Binder side chains against a fungal cupin protein

A protein surface that mixes acidic, aromatic and nonpolar groups poses a chemical problem: a binder has to cover the greasy parts without stripping water from charges it cannot pair. The target here, a cupin type-2 domain-containing protein from Dikarya, presented such a site, built mostly from loops.

The target sequence, possibly one domain of the full protein: MSHPEPSQPVHAIKSSQIQPSGAQTEGMIRSNAIVDKCDGICATSMLAKPHTASAVHHHGEQDTIVYAVKGRGTVVSEGGKKRVDLEPGDFALIPAYMEHQEVNDSDEDIIWTIVRSGRIPDVVNLTGWNGEPVQV

The starting design, a helical minibinder of 77 residues: GLSEKERLKEELEAKAEELQALIRETKEARRQNRREAAASGDGEREAEAAKIDKELAKEAIKYARQYQKTKVELSKL

All structures and binding effects described here were computed, and none was measured. Each variant made one replacement in the current lead, the best design up to that point, and was compared with it.

1. Carrying R65K in helix 2, the binder was predicted to attach less firmly than the starting design. Lysine kept the positive charge but offered fewer hydrogen-bond donors. Neither design could be placed reliably on the target, so no contact explained the difference, and the start remained the current lead.

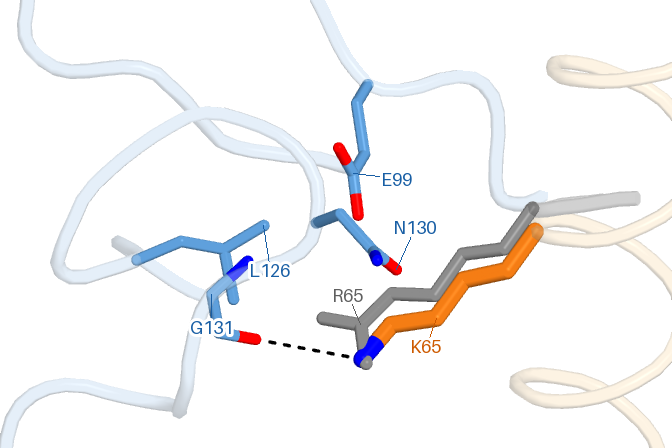
R65K with target E99, L126, N130 and G131, showing the old side chain in gray, the new in orange and target residues in blue. Dashes in these pictures mark polar contacts in a single prediction; the text goes by what most predictions agree on, which may be fewer bonds.

2. R30M, in helix 1, came out far ahead of the current lead in predicted binding and was carried forward. The complex now had a well-defined arrangement, although M30 only grazed target E61 and Y97. So little contact hardly explained the gain; removing an arginine that fitted poorly may have mattered more than adding methionine.

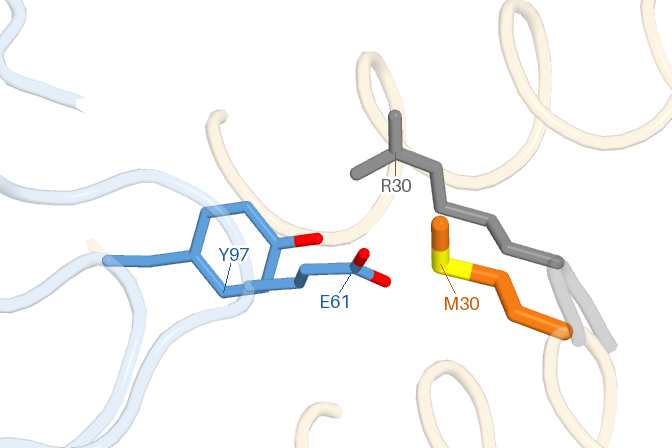
R30M beside target E61 and Y97.

3. R65K, now made alongside M30, appeared highly detrimental to modelled binding. In the current lead, R65 formed a salt bridge with target E99, lay against target N130 and hydrogen-bonded to the backbone of target G131. With lysine, the binder's placement became uncertain. A single amine probably could not serve all the partners reached by arginine's broad guanidinium group.

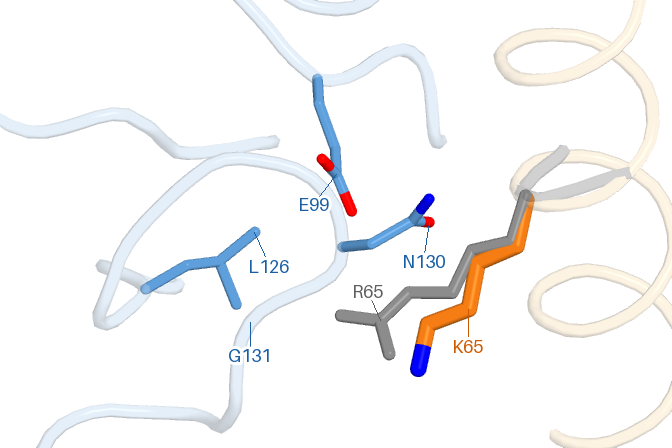
R65K laid onto the earlier design's pose, with target E99, L126, N130 and G131.

4. Where K71I was made in helix 2, predicted affinity fell steeply. K71 had rested against target E78, whereas the variant found no dependable fit. A branched, purely nonpolar side chain may have been a poor neighbour for that carboxylate.

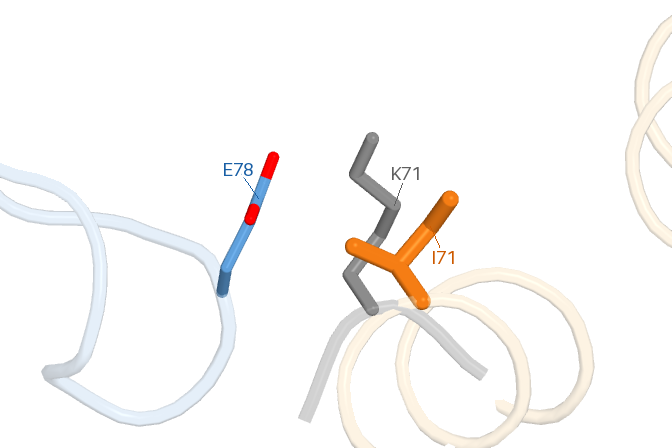
K71I beside target E78.

5. With Q68M in helix 2, the binder was expected to hold far less firmly. Q68 had touched target E78, G79 and E99, hydrogen-bonding to E99, N130 and the G79 backbone. Methionine lay against target E78, G79 and N130 but made none of those bonds, the likely cause of the loss. Elsewhere, binder K27 left target A96 and Y97, and new hydrogen bonds from K27 to the target E61 backbone and from binder R65 to target N130 did not compensate.

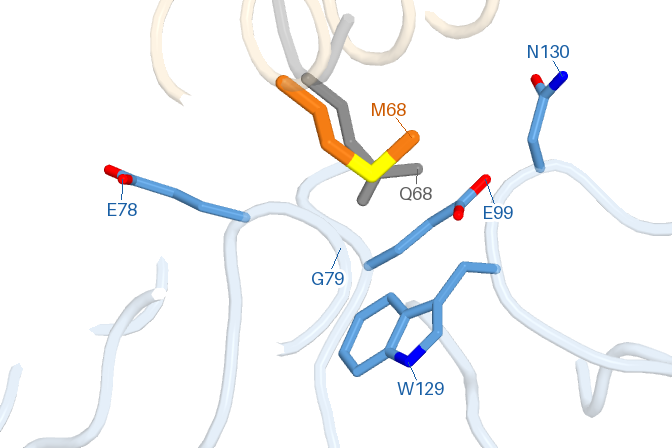
Q68M among target E78, G79, E99, W129 and N130.

6. K27W, in helix 1, finished far behind the current lead in the predictions. K27 had paired its charge with target D63 while leaning on target A96 and Y97. Tryptophan left the binding geometry unresolved, plausibly because it removed the salt bridge and put a rigid ring where a slender chain had fitted.

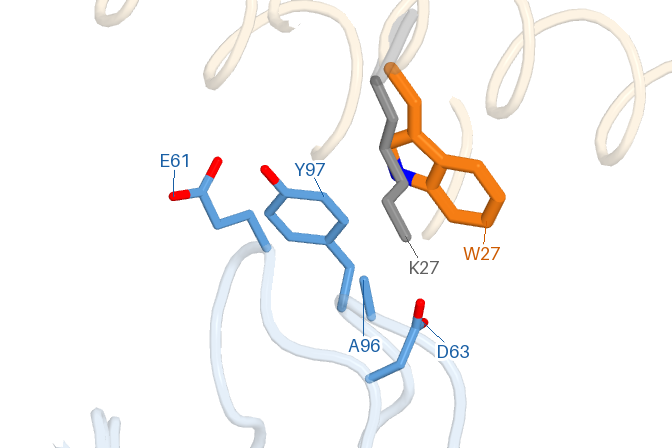
K27W laid onto the earlier design's pose, with target E61, D63, A96 and Y97.

7. Q32R appeared inconsequential for predicted binding and was not kept. Neither side chain at this helix 1 position made lasting contact with the target, so the added charge presumably had no partner there.

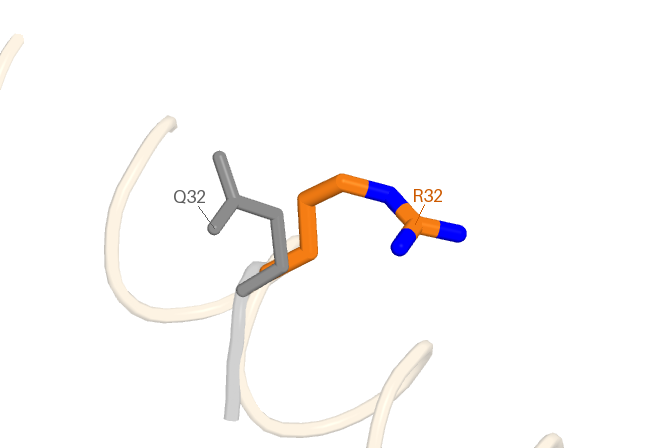
Q32R, with no target residue close enough to draw.

8. With R65S, computed affinity dropped sharply, and no clear bound arrangement remained. Short, neutral serine could hardly replace arginine's salt bridge to target E99 or its reach to target N130 and G131. Together with the lysine result, this suggested that charge alone was insufficient here and that arginine's shape mattered.

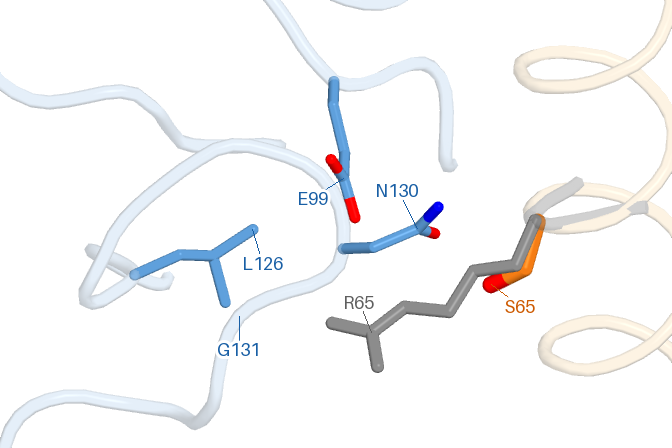
R65S laid onto the earlier design's pose, with target E99, L126, N130 and G131.

9. Carrying A57D in helix 2, the binder was predicted to attach more firmly. Alanine had only brushed target Y97, whereas aspartate pressed against it and formed a hydrogen bond, as suits a carboxylate near a tyrosine hydroxyl. Binder R65 also gained a hydrogen bond to the target N130 backbone. Both probably helped, and D57 joined M30 in the current lead.

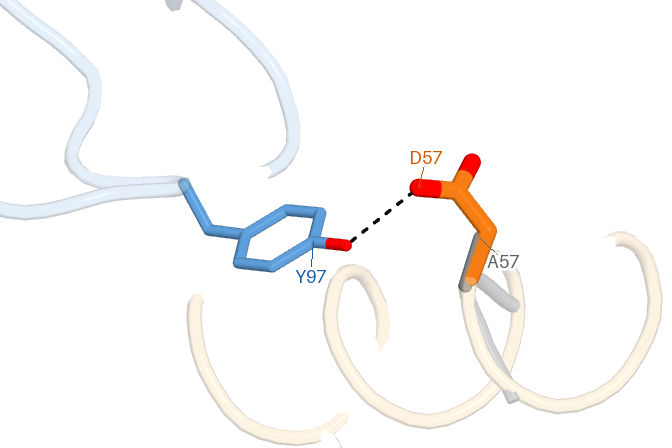
A57D beside target Y97.

10. K71H came out about level with the current lead in modelled binding and was not adopted. Histidine only skimmed target E78, where lysine had rested. Binder K27, R65 and Q68 gained contact with target E61, E99 and M98, respectively, while R65 lost its bond to the target N130 backbone and Q68 lost both its bond and its packing with target G79. These shifts may have cancelled out.

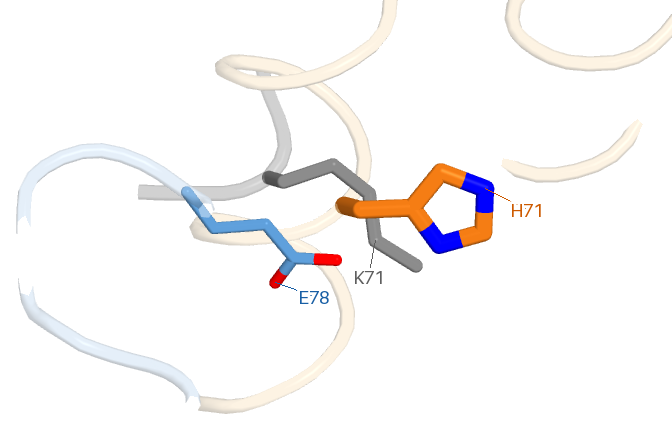
K71H beside target E78.

11. A64W, in helix 2, appeared severely detrimental to predicted binding. The alanine methyl group had sat against target Y97, and with tryptophan the binder could not be positioned with confidence. The large indole probably held the two surfaces apart.

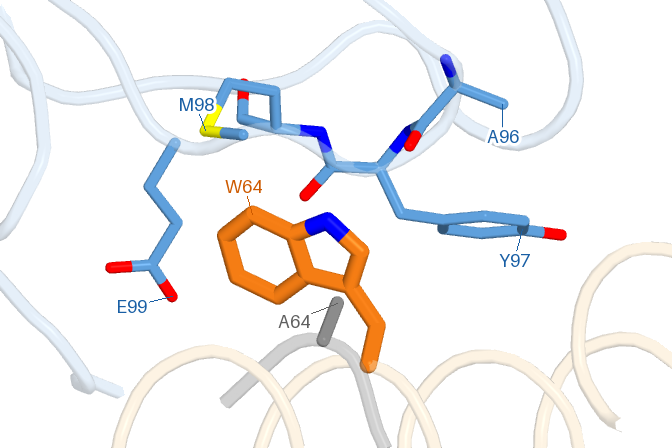
A64W with target A96, Y97, M98 and E99.

12. Where I61S was made in helix 2, modelled affinity plunged. Isoleucine had lain against both H58 and Y97 of the target, and the serine variant had no settled placement. A small polar group presumably could not supply the nonpolar surface that those rings had rested on.

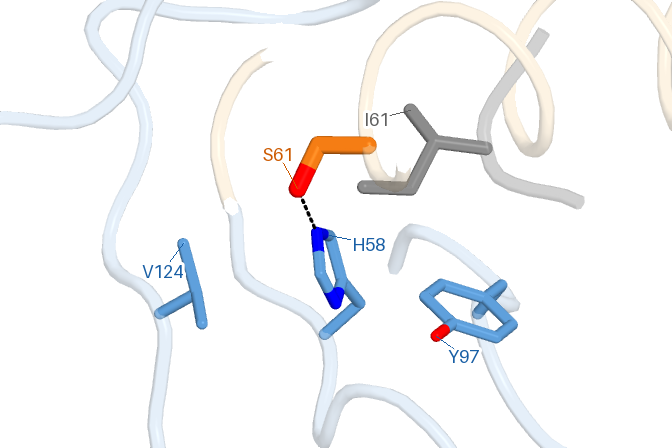
I61S with target H58, Y97 and V124.

13. Bearing S40I, the binder was expected to attach with about equal firmness, and the current lead stood. Neither residue at this helix 1 position steadily engaged the target, so the extra hydrophobic surface apparently had nothing to cover.

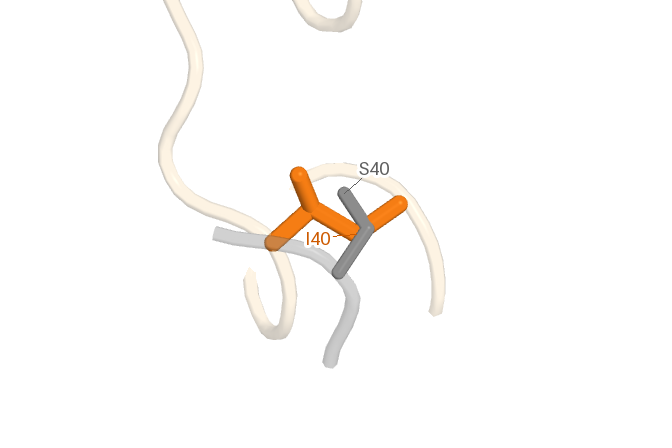
S40I, with no target residue near enough to show.

14. K71N ran roughly level with the current lead in the predictions and was not retained. Asparagine made only glancing contact with target E78, and binder K27, R65 and Q68 gained and lost the same contacts as with K71H. Since histidine and asparagine were tolerated and isoleucine, in an earlier lead, was not, polarity seemed to matter more here than positive charge.

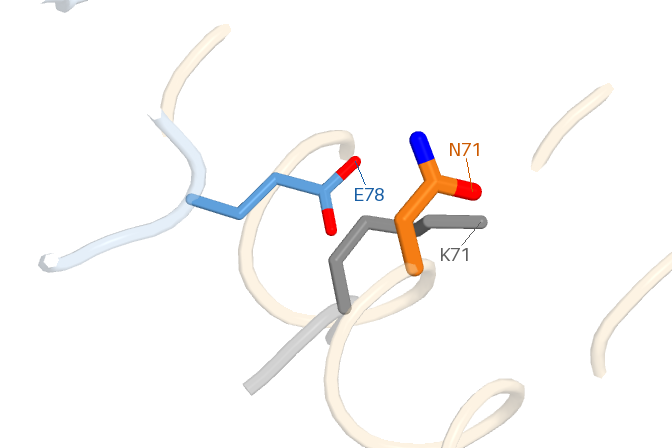
K71N beside target E78.

15. A60D, in helix 2, looked very harmful to computed binding. A60 had nestled against target Y97, and the variant lacked a trustworthy bound structure. Aspartate had helped one helical turn away, at binder position 57, but here it probably forced bulk and charge into a close contact.

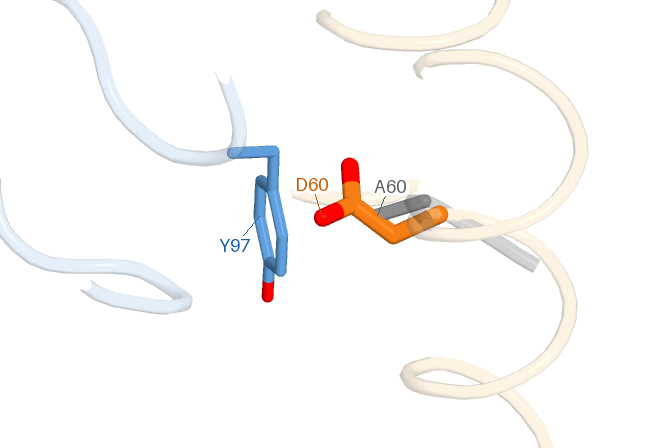
A60D laid onto the earlier design's pose, with target Y97.

16. Where I61Y was made, predicted affinity was essentially preserved, and isoleucine stayed. Tyrosine maintained the contacts with target H58 and Y97 and added a hydrogen bond to target E99. That bond brought no evident benefit, perhaps because it merely replaced bonds to water. Set beside serine, the result suggested that ample packing surface was the main need.

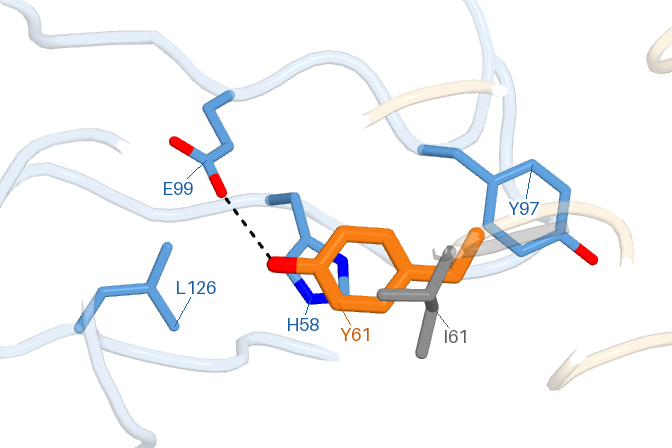
I61Y with target H58, Y97, E99 and L126.

17. Carrying A64R, the binder was predicted to attach far less firmly. Alanine's contact with target Y97 gave way to an ill-defined complex. Although the site was acidic, any attraction to arginine was probably outweighed by a lack of room.

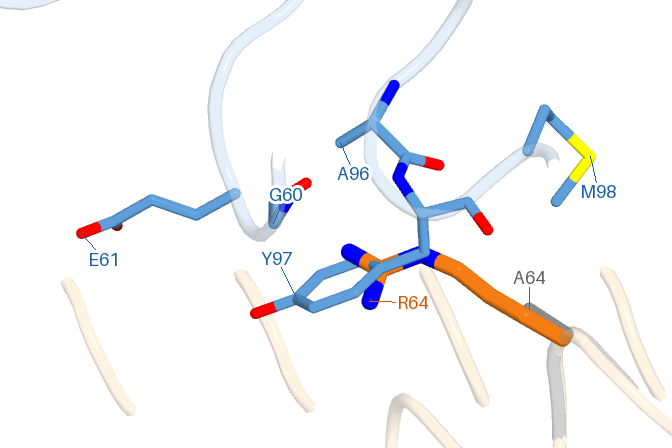
A64R laid onto the earlier design's pose, with target G60, E61, A96, Y97 and M98.

18. A60R trailed the current lead by a wide margin in predicted binding. Alanine had fitted against target Y97, but arginine yielded no convincing placement. With both charges faring badly, the likely trouble was extra size, burial of a charge, or both.

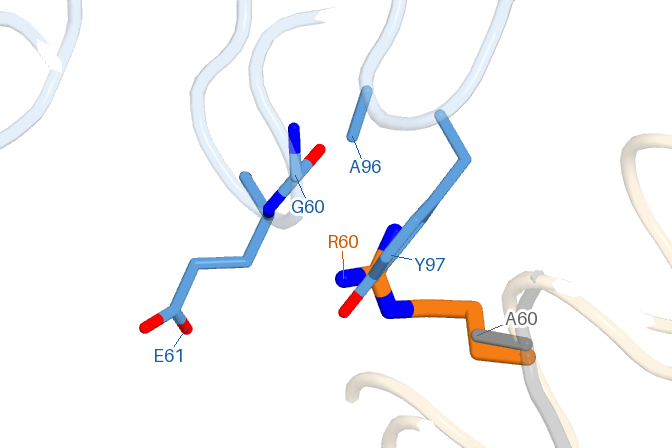
A60R laid onto the earlier design's pose, with target G60, E61, A96 and Y97.

19. A64M appeared strongly detrimental to modelled binding. Even flexible, nonpolar methionine could not stand in for alanine against target Y97, and the binder's position became uncertain. Aromatic, charged and nonpolar replacements had all lost here, pointing to size as the shared problem.

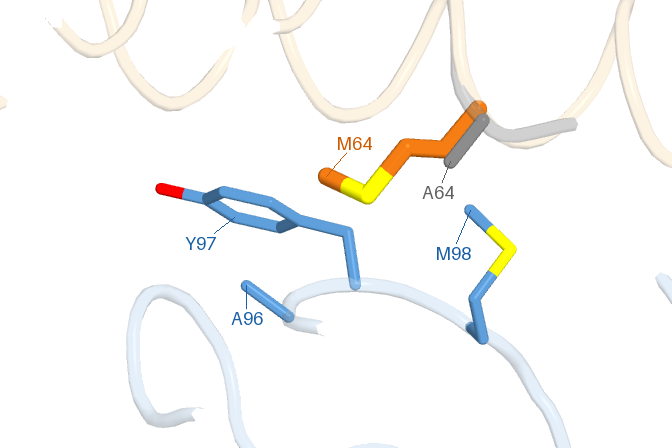
A64M laid onto the earlier design's pose, with target A96, Y97 and M98.

The best design overall carried R30M and A57D. Its predicted binding was far better than that of the start, and its interface was modelled with confidence.

Its sequence: GLSEKERLKEELEAKAEELQALIRETKEAMRQNRREAAASGDGEREAEAAKIDKELDKEAIKYARQYQKTKVELSKL

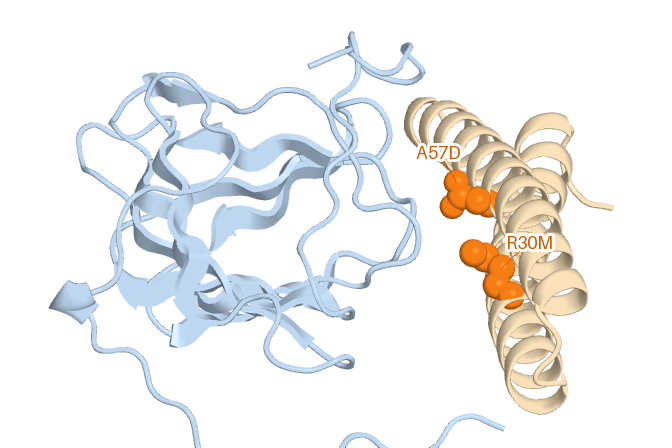
The final complex, with the target pale blue, the binder pale orange and side chains that differ from the start as orange spheres.

The predictions favored a binder that fitted closely around target Y97, with small alanines at binder positions 60 and 64, a substantial packing residue such as isoleucine or tyrosine at 61, and a hydrogen-bonding aspartate at 57. At binder position 30 they strongly preferred methionine to arginine, despite its slight contact.

Around that centre, they favored well-matched polar partners: binder K27 for target D63, binder R65 for target E99 and the N130 and G131 backbone, and binder Q68 for target G79, E99 and N130. Binder position 71 accepted several polar side chains beside target E78. Binder R34 also formed a salt bridge with target E61, binder Y67 met target M98, and binder V72 and S75 met target K81, though none of these was varied.

Replacements away from the interface, at binder positions 32 and 40, offered no predicted gain. The changes to avoid in the binder were bulk or charge at 60 and 64, a small polar residue at 61, loss of arginine at 65, and hydrophobic replacements for the polar side chains at 27, 68 and 71.